# Fitting a nanobody to a helix and its neighboring loops

How can one small protein face accommodate both exposed hydrocarbon and exposed charge? This site mixes isoleucines and leucines with aspartates, a glutamate and a lysine, and covering a charge costs energy unless a partner replaces the water it loses.

The target is a dinitrogenase iron-molybdenum cofactor biosynthesis domain-containing protein from the FCB group of bacteria. Every structure and outcome here is computed, not measured, with each effect drawn from comparing predicted interfaces.

Target sequence: MENKMEKVLYAVPAIGGKLSPHFGHSENFVIVETENNVITKQYSLDPPEHVPGAYPSFLAGKGVNFVIAGGMGQRAVDIFTQNGITVIIGADSIEPNILVKAHLDNLLETGNNSCDSEHHGHEGDHEHHHHN

Starting nanobody: QVQLVESGGGLVQAGASLRLSCAASGSALSSGRYLMGWYRQAPGKQRELVAAISSERDSINYADSVKGRFTISRDRAKNMVYLQMNSLKPEDTAVYYCNFYARPGGRPVLSWGQGTQVTVSS

This is the structural model for those sequences.
Amino acid sequence: MENKMEKVLYAVPAIGGKLSPHFGHSENFVIVETENNVITKQYSLDPPEHVPGAYPSFLAGKGVNFVIAGGMGQRAVDIFTQNGITVIIGADSIEPNILVKAHLDNLLETGNNSCDSEHHGHEGDHEHHHHN
Amino acid sequence: QVQLVESGGGLVQAGASLRLSCAASGSALSSGRYLMGWYRQAPGKQRELVAAISSERDSINYADSVKGRFTISRDRAKNMVYLQMNSLKPEDTAVYYCNFYARPGGRPVLSWGQGTQVTVSS
């Protein structure tokens, strides 16, 4: 009840209108705003000047909650996490709004949706999720 | 793994209606969790979202430019997705593509149809 206006912001590093396969080689960040699991707004931001650690601080300052990326080194992931941003790695190089919609609908969940882990002795372990 | 066939495009006058259909077939449809939608691309522009619908929650998103005029729907039994386009404007002129996205078993399946032309004359 009190959280009916849940706003969540995604940043997707992009090139040519699609997710950039490498975080550091993007032309811009596509920001996708969502509210109650519905995409409400999309726009682009130019990255700040290239200084180590600048992107996580910049995006955190914009209120970004999630970054969806193709490839990113663990050091960079840690810096995003330290800034309160959850990083989703291994995403396909496709349009950012498809990726965000997929995440909202639990299609990008990697830790909870492994197909290899059907039930090979996982009767008392519910680590895998399909959807909610 | 999924094939998409669009139909229903054409040349119409401003203010008219069209209904686009997308027939989906293939093994990834049985995964139970997927996105389908309509995108469009006008000459010299990037492909943009028009409407998307998820299999899990029937959650729907529309581009702001089409809200109130376009309606996405689906027939799960026939594996069809539709786009009802009312009050068409010349700026709706584009190739309209059906899209399917899923990650069965963590492995992406992305399909686009060949597109259907919609041309709206003033």

Numbering runs sequentially along each chain, not by an antibody scheme. Substitutions are always in the binder, and each variant is compared with the parent sequence, the best design so far.

## 1. Arg57Ser/Ser59Phe

Q: Does Arg57Ser/Ser59Phe, in CDR2, leave predicted binding unchanged?

A: No, it drops sharply, and no reliable complex emerges. Binder Arg57 has no stable contact, but Ser59 hydrogen-bonds to target Lys101 through both backbone and side chain. Phenylalanine's missing hydroxyl is a plausible cause, though the substitutions are not separated.

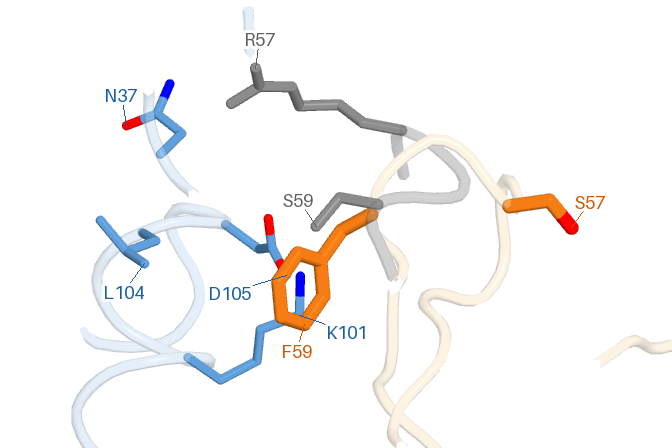
Ser59Phe and Arg57Ser laid onto the parent's pose near target Lys101 and Asp105, with old side chains gray, new ones orange and target residues blue. Each close-up shows one of several predicted models, with close polar atoms joined by dashes; the text goes by what most predictions agree on, which may be fewer bonds.

## 2. Glu56Leu/Tyr101Ser/Arg103Leu

Q: If we make Glu56Leu/Tyr101Ser/Arg103Leu, do we lose predicted affinity?

A: Yes, heavily, and the binder's placement becomes uncertain. In the parent's CDR3, Tyr101 hydrogen-bonds to target Asp92 and rests against Ile94, Ile98, Ala102 and Leu108, while Arg103 forms a salt bridge with Asp92. Removing both partners of that aspartate probably matters more than changing binder Glu56, which only grazes target Asp105.

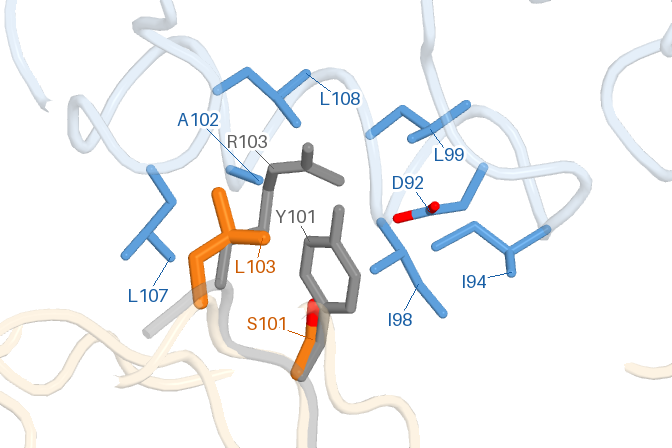
Tyr101Ser and Arg103Leu laid onto the parent's pose near target Asp92, Ile94 and Ile98.

## 3. Ser59Glu/Ile60Leu/Tyr101Arg

Q: Does Ser59Glu/Ile60Leu/Tyr101Arg leave modelled binding intact?

A: No, it impairs it severely, leaving no dependable pose. The new charges look complementary to target Lys101 and Asp92, but arginine is probably a poor replacement for a ring lying on hydrocarbon. Binder Ser59's hydrogen bonds are also at stake, whereas Ile60 hardly reaches the target.

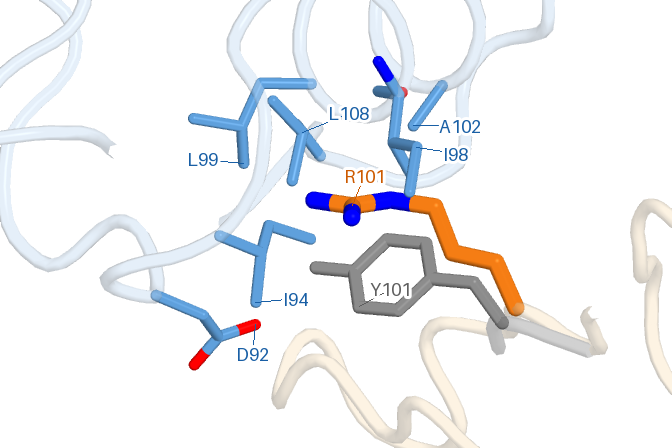
Tyr101Arg laid onto the parent's pose near target Asp92, Ile98 and Ala102.

## 4. Ser59Glu/Tyr101Ser

Q: Does Ser59Glu/Tyr101Ser leave predicted binding unchanged?

A: No, it falls steeply, again without a trustworthy complex. Serine keeps a hydroxyl at binder position 101 but seems too short to both reach target Asp92 and cover the nonpolar patch. Ser59Glu may share the blame.

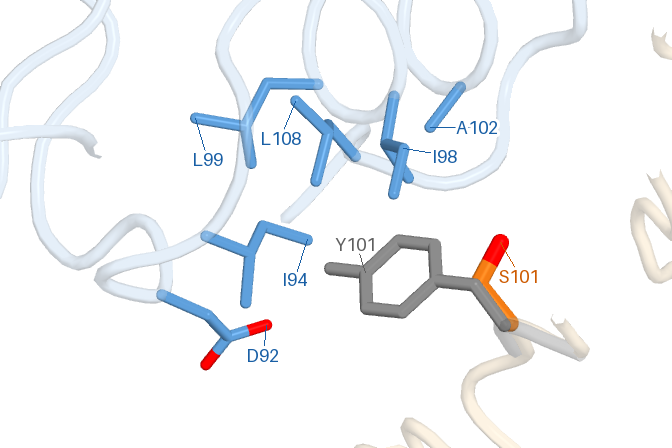
Tyr101Ser laid onto the parent's pose near target Asp92, Ile94 and Leu108.

## 5. Pro108Phe

Q: If we make Pro108Phe in CDR3, do we lose predicted affinity?

A: Yes, it falls. The proline lies against target Asp92. Phenylalanine also reaches Ile94, but binder Trp112 loses contact with target Glu95. The larger ring may nudge neighboring packing out of place.

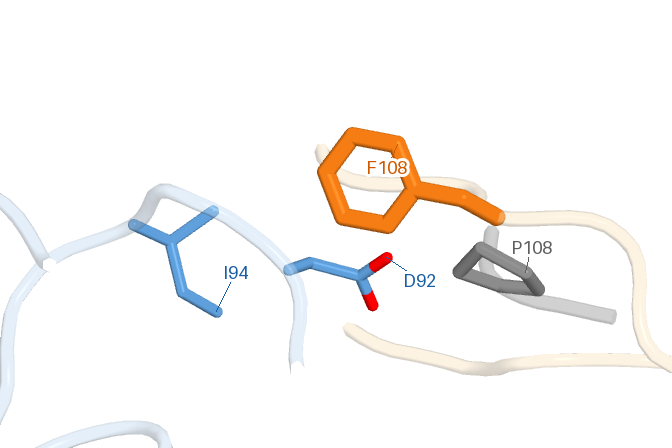
Pro108Phe beside target Asp92 and Ile94.

## 6. Leu35Lys

Q: Does Leu35Lys, in CDR1, leave modelled binding intact?

A: No, it badly impairs it, and no convincing pose remains. Binder Leu35 rests against target Lys101, whose long hydrocarbon stem suits a nonpolar neighbor. A second lysine probably brings charge repulsion and a cost for shedding water.

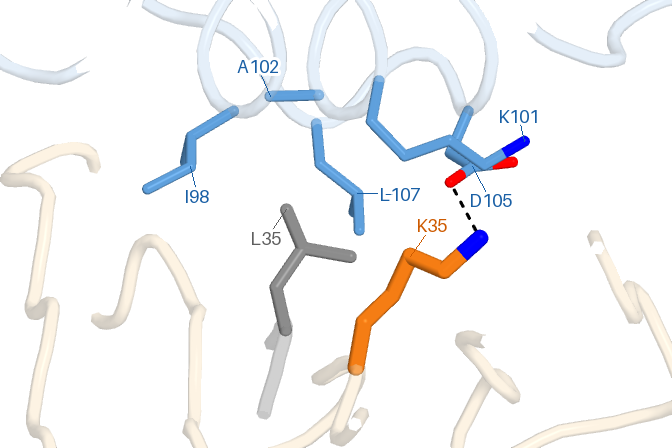
Leu35Lys near target Ile98, Lys101 and Ala102.

## 7. Leu110Gln

Q: Does Leu110Gln, in CDR3, leave predicted binding unchanged?

A: Yes, essentially. Glutamine keeps the leucine's contact with target Ile94 and adds a hydrogen bond to Glu95, but binder Arg47 loses its salt bridge to that glutamate. Gain and loss may cancel. The starting design remains the parent sequence.

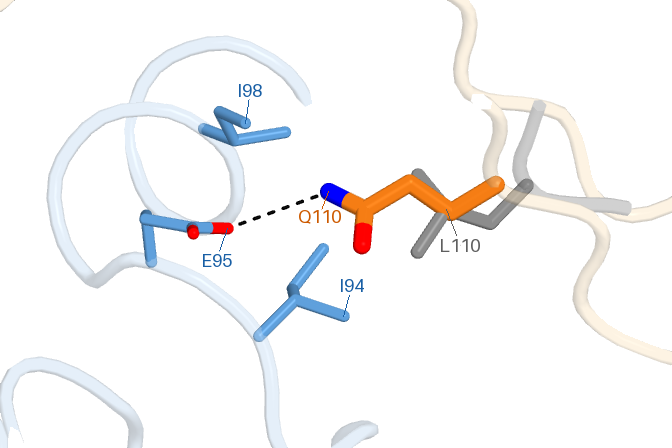
Leu110Gln beside target Ile94, Glu95 and Ile98.

## 8. Arg33Leu/Glu56Leu/Gly105Trp

Q: If we make Arg33Leu/Glu56Leu/Gly105Trp, do we lose predicted affinity?

A: Yes, it declines. In CDR1, Leu33 keeps the arginine's contact with target Leu107 but loses its hydrogen bond to the Asn106 backbone. Binder Leu56 only brushes Leu107, and binder Trp105, like the glycine, finds no steady partner. The added nonpolar surface seems to buy little, though no single substitution can be blamed.

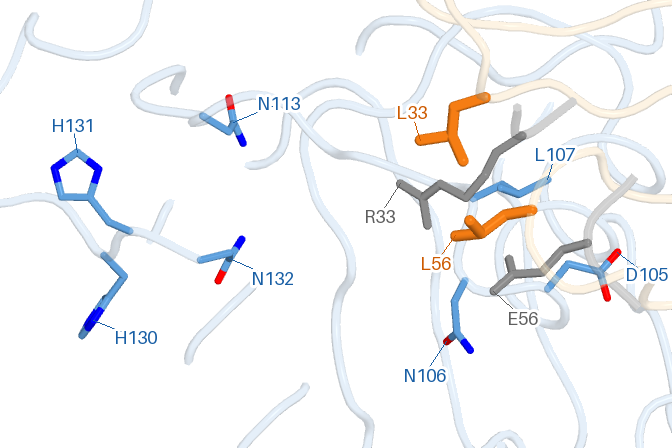
Arg33Leu and Glu56Leu near target Asp105, Asn106 and Leu107.

## 9. Ser54Asn/Glu56Ser

Q: Does Ser54Asn/Glu56Ser, in CDR2, leave modelled binding intact?

A: Yes, and it improves it. Binder Asn54 touches and hydrogen-bonds to target Asp105, as serine did, while Ser56 gives up the glutamate's faint contact there. The amide may fit better, or removing a nearby negative charge may relieve repulsion. Both substitutions enter the parent sequence.

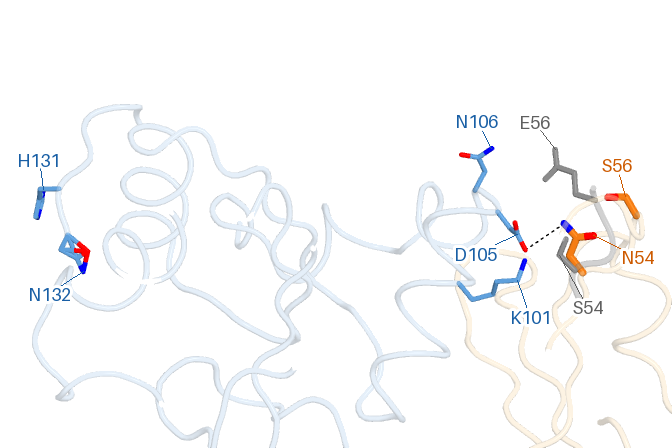
Ser54Asn and Glu56Ser near target Lys101 and Asp105.

## 10. Asn61Leu/Arg103Lys

Q: Does Asn61Leu/Arg103Lys leave predicted binding unchanged?

A: No, it drops a long way. Binder Lys103 keeps the salt bridge to target Asp92 and adds a hydrogen bond to the Gly90 backbone. In CDR2, however, Leu61 cannot reproduce the asparagine's hydrogen bond to the backbone of target Ile39. Binder Arg47 also loses its salt bridge, and Ala52 and Trp112 lose packing. This suggests a shifted interface, which either substitution could cause.

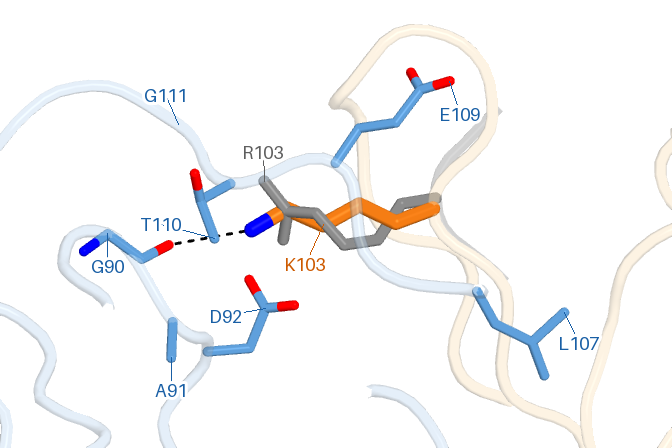
Arg103Lys near target Gly90, Asp92 and Glu109.

## 11. Gly106Phe

Q: If we make Gly106Phe in CDR3, do we lose predicted affinity?

A: Yes, it goes down. The glycine skims target Thr110, whereas phenylalanine lies against Gly111, and binder Arg33 and Arg103 gain contacts too. These gains do not explain the decline; perhaps the loop needs glycine's backbone freedom.

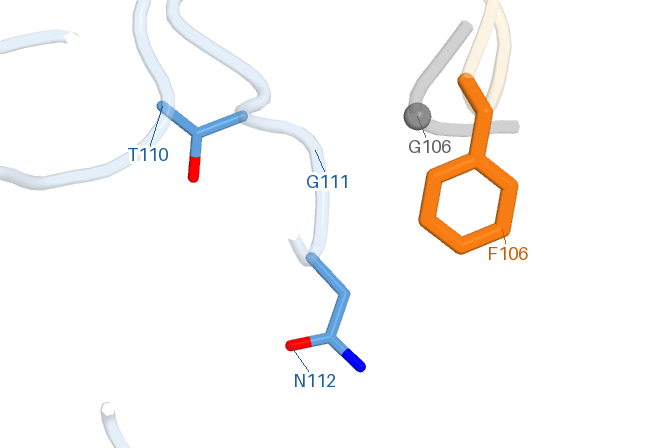
Gly106Phe beside target Thr110, Gly111 and Asn112.

## 12. Arg33Val

Q: Does Arg33Val leave modelled binding intact?

A: No, it impairs it. In this parent, binder Arg33 hydrogen-bonds to the backbone of target Asp105, while valine only touches Leu107. A long, positive side chain may suit this edge near an aspartate better than a short, nonpolar one.

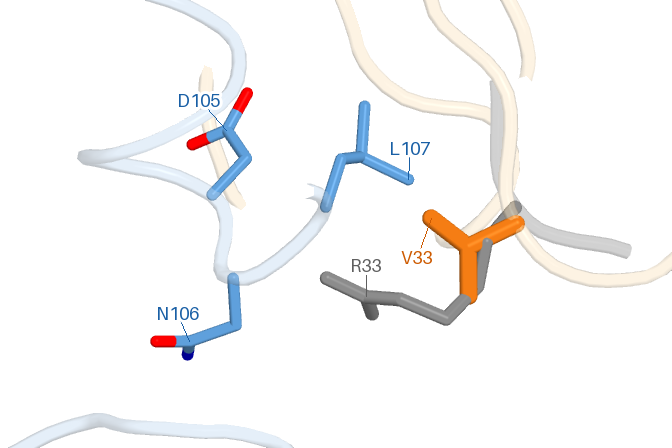
Arg33Val near target Asp105, Asn106 and Leu107.

## 13. Ser59Leu/Arg103His

Q: Does Ser59Leu/Arg103His leave predicted binding unchanged?

A: No, it plunges, and the complex cannot be placed reliably. Binder Ser59 now hydrogen-bonds to target Lys101 and Asp105, which a leucine side chain cannot do. Histidine, short and mostly neutral, is unlikely to preserve binder Arg103's salt bridge to target Asp92. Either loss could be responsible.

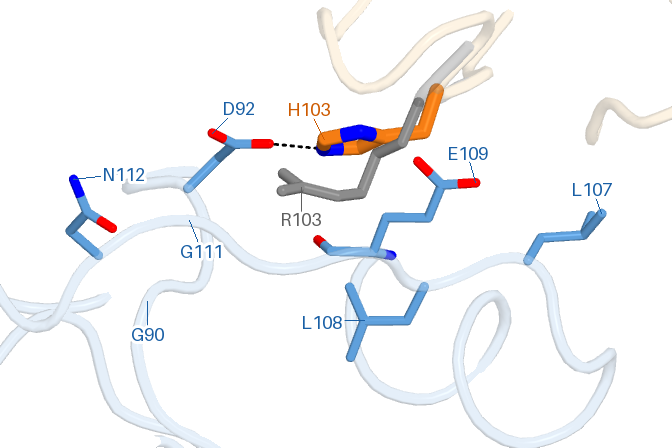
Arg103His near target Gly90, Asp92 and Leu108.

## 14. Ala52Met

Q: If we make Ala52Met in CDR2, do we lose predicted affinity?

A: No, we gain it. Both side chains lie against target Lys101, but the longer, flexible methionine probably covers its stem more fully. The gain comes even though binder Ser59 loses its backbone hydrogen bond to that lysine. Met52 joins the parent sequence.

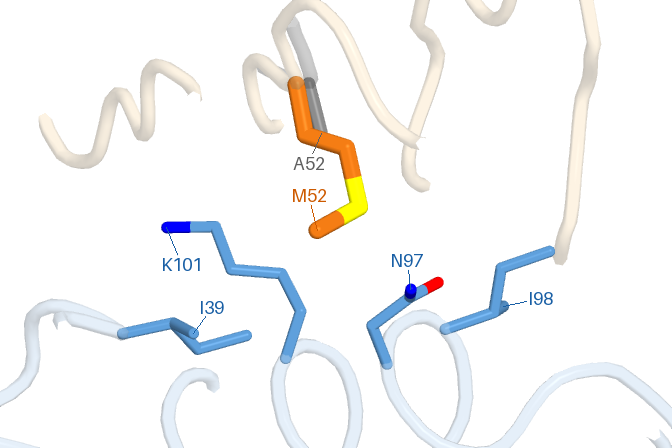
Ala52Met near target Ile39, Ile98 and Lys101.

## 15. Arg33Lys/Ile60Leu/Pro108Gly

Q: Does Arg33Lys/Ile60Leu/Pro108Gly leave modelled binding intact?

A: Yes, and it strengthens it. Binder Gly108 makes a backbone hydrogen bond to target Asp92, plausibly because glycine has the NH that proline lacks. Binder Lys33 keeps its charge and its contact with target Leu107 but loses the arginine's hydrogen bond, so that bond appears dispensable. Binder Leu60 stays peripheral, and Leu110 takes over from Trp112 against target Ile98. The credit cannot be divided, and all three are carried forward.

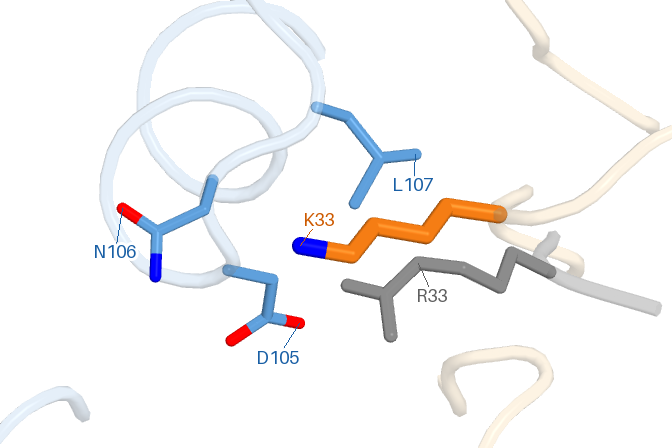
Arg33Lys near target Asp105, Asn106 and Leu107.

## 16. Tyr34Met/Met52Asp/Arg103His

Q: Does Tyr34Met/Met52Asp/Arg103His leave predicted binding unchanged?

A: No, it falls drastically, with no credible pose. Binder Tyr34 makes only glancing contact with target Leu107. Likelier causes are replacing Met52's nonpolar contact with a charge, even beside target Lys101, and giving up Arg103's hold on target Asp92 and Leu108.

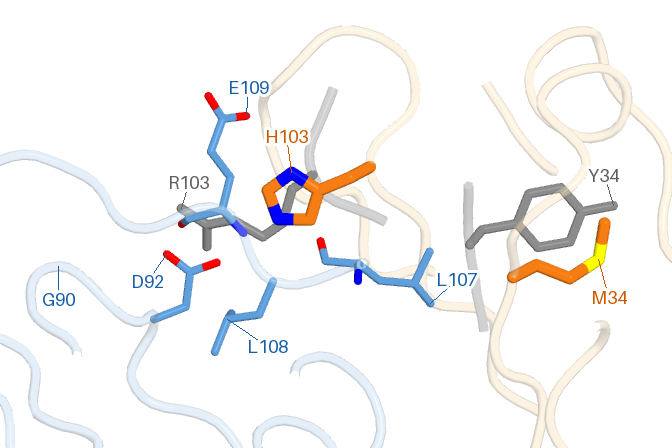
Arg103His and Tyr34Met near target Asp92, Leu107 and Leu108.

## What this target wants

The best design is variant 15, which carries Arg33Lys/Ala52Met/Ser54Asn/Glu56Ser/Ile60Leu/Pro108Gly. Its interface is modelled with confidence, and it is predicted to bind far better than the start.

Final nanobody: QVQLVESGGGLVQAGASLRLSCAASGSALSSGKYLMGWYRQAPGKQRELVAMINSSRDSLNYADSVKGRFTISRDRAKNMVYLQMNSLKPEDTAVYYCNFYARPGGRGVLSWGQGTQVTVSS

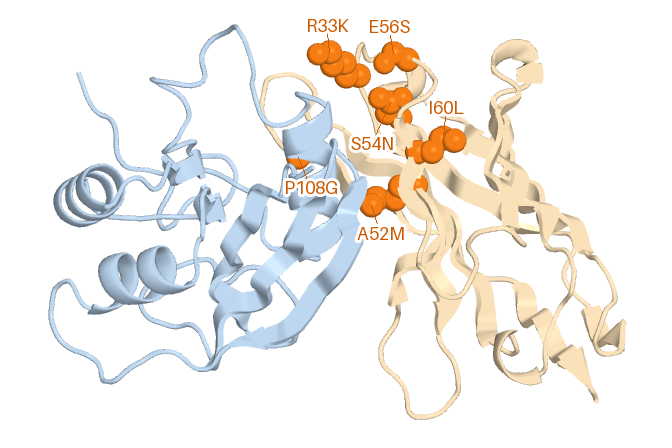
The final complex, with the target pale blue, the binder pale orange and side chains that differ from the start as orange spheres.

The predictions favor surrounding target Asp92 with binder Tyr101's hydroxyl, Arg103's charge and Gly108's backbone, while Tyr101's ring and Leu110 cover target Ile94 and Ile98. Glutamine is tolerated at binder position 110.

Around target Lys101, they favor nonpolar side chains at binder positions 35 and 52, with a small hydrogen-bonding serine at 59. Near target Asp105 and Leu107, the preferred combination is binder Asn54, a neutral Ser56 and a long, positive residue at 33. Binder Asn61 bonds to the backbone of target Ile39, and framework residues Tyr39 and Arg47, never varied here, engage target Asn97 and Glu95.

The predictions argue against a charge at binder position 35 and probably 52, short or nonpolar residues at 33, and phenylalanine at 106 or 108. Every variant replacing binder Ser59, Asn61, Tyr101 or Arg103 fares far worse, so these are best kept, although none is changed alone.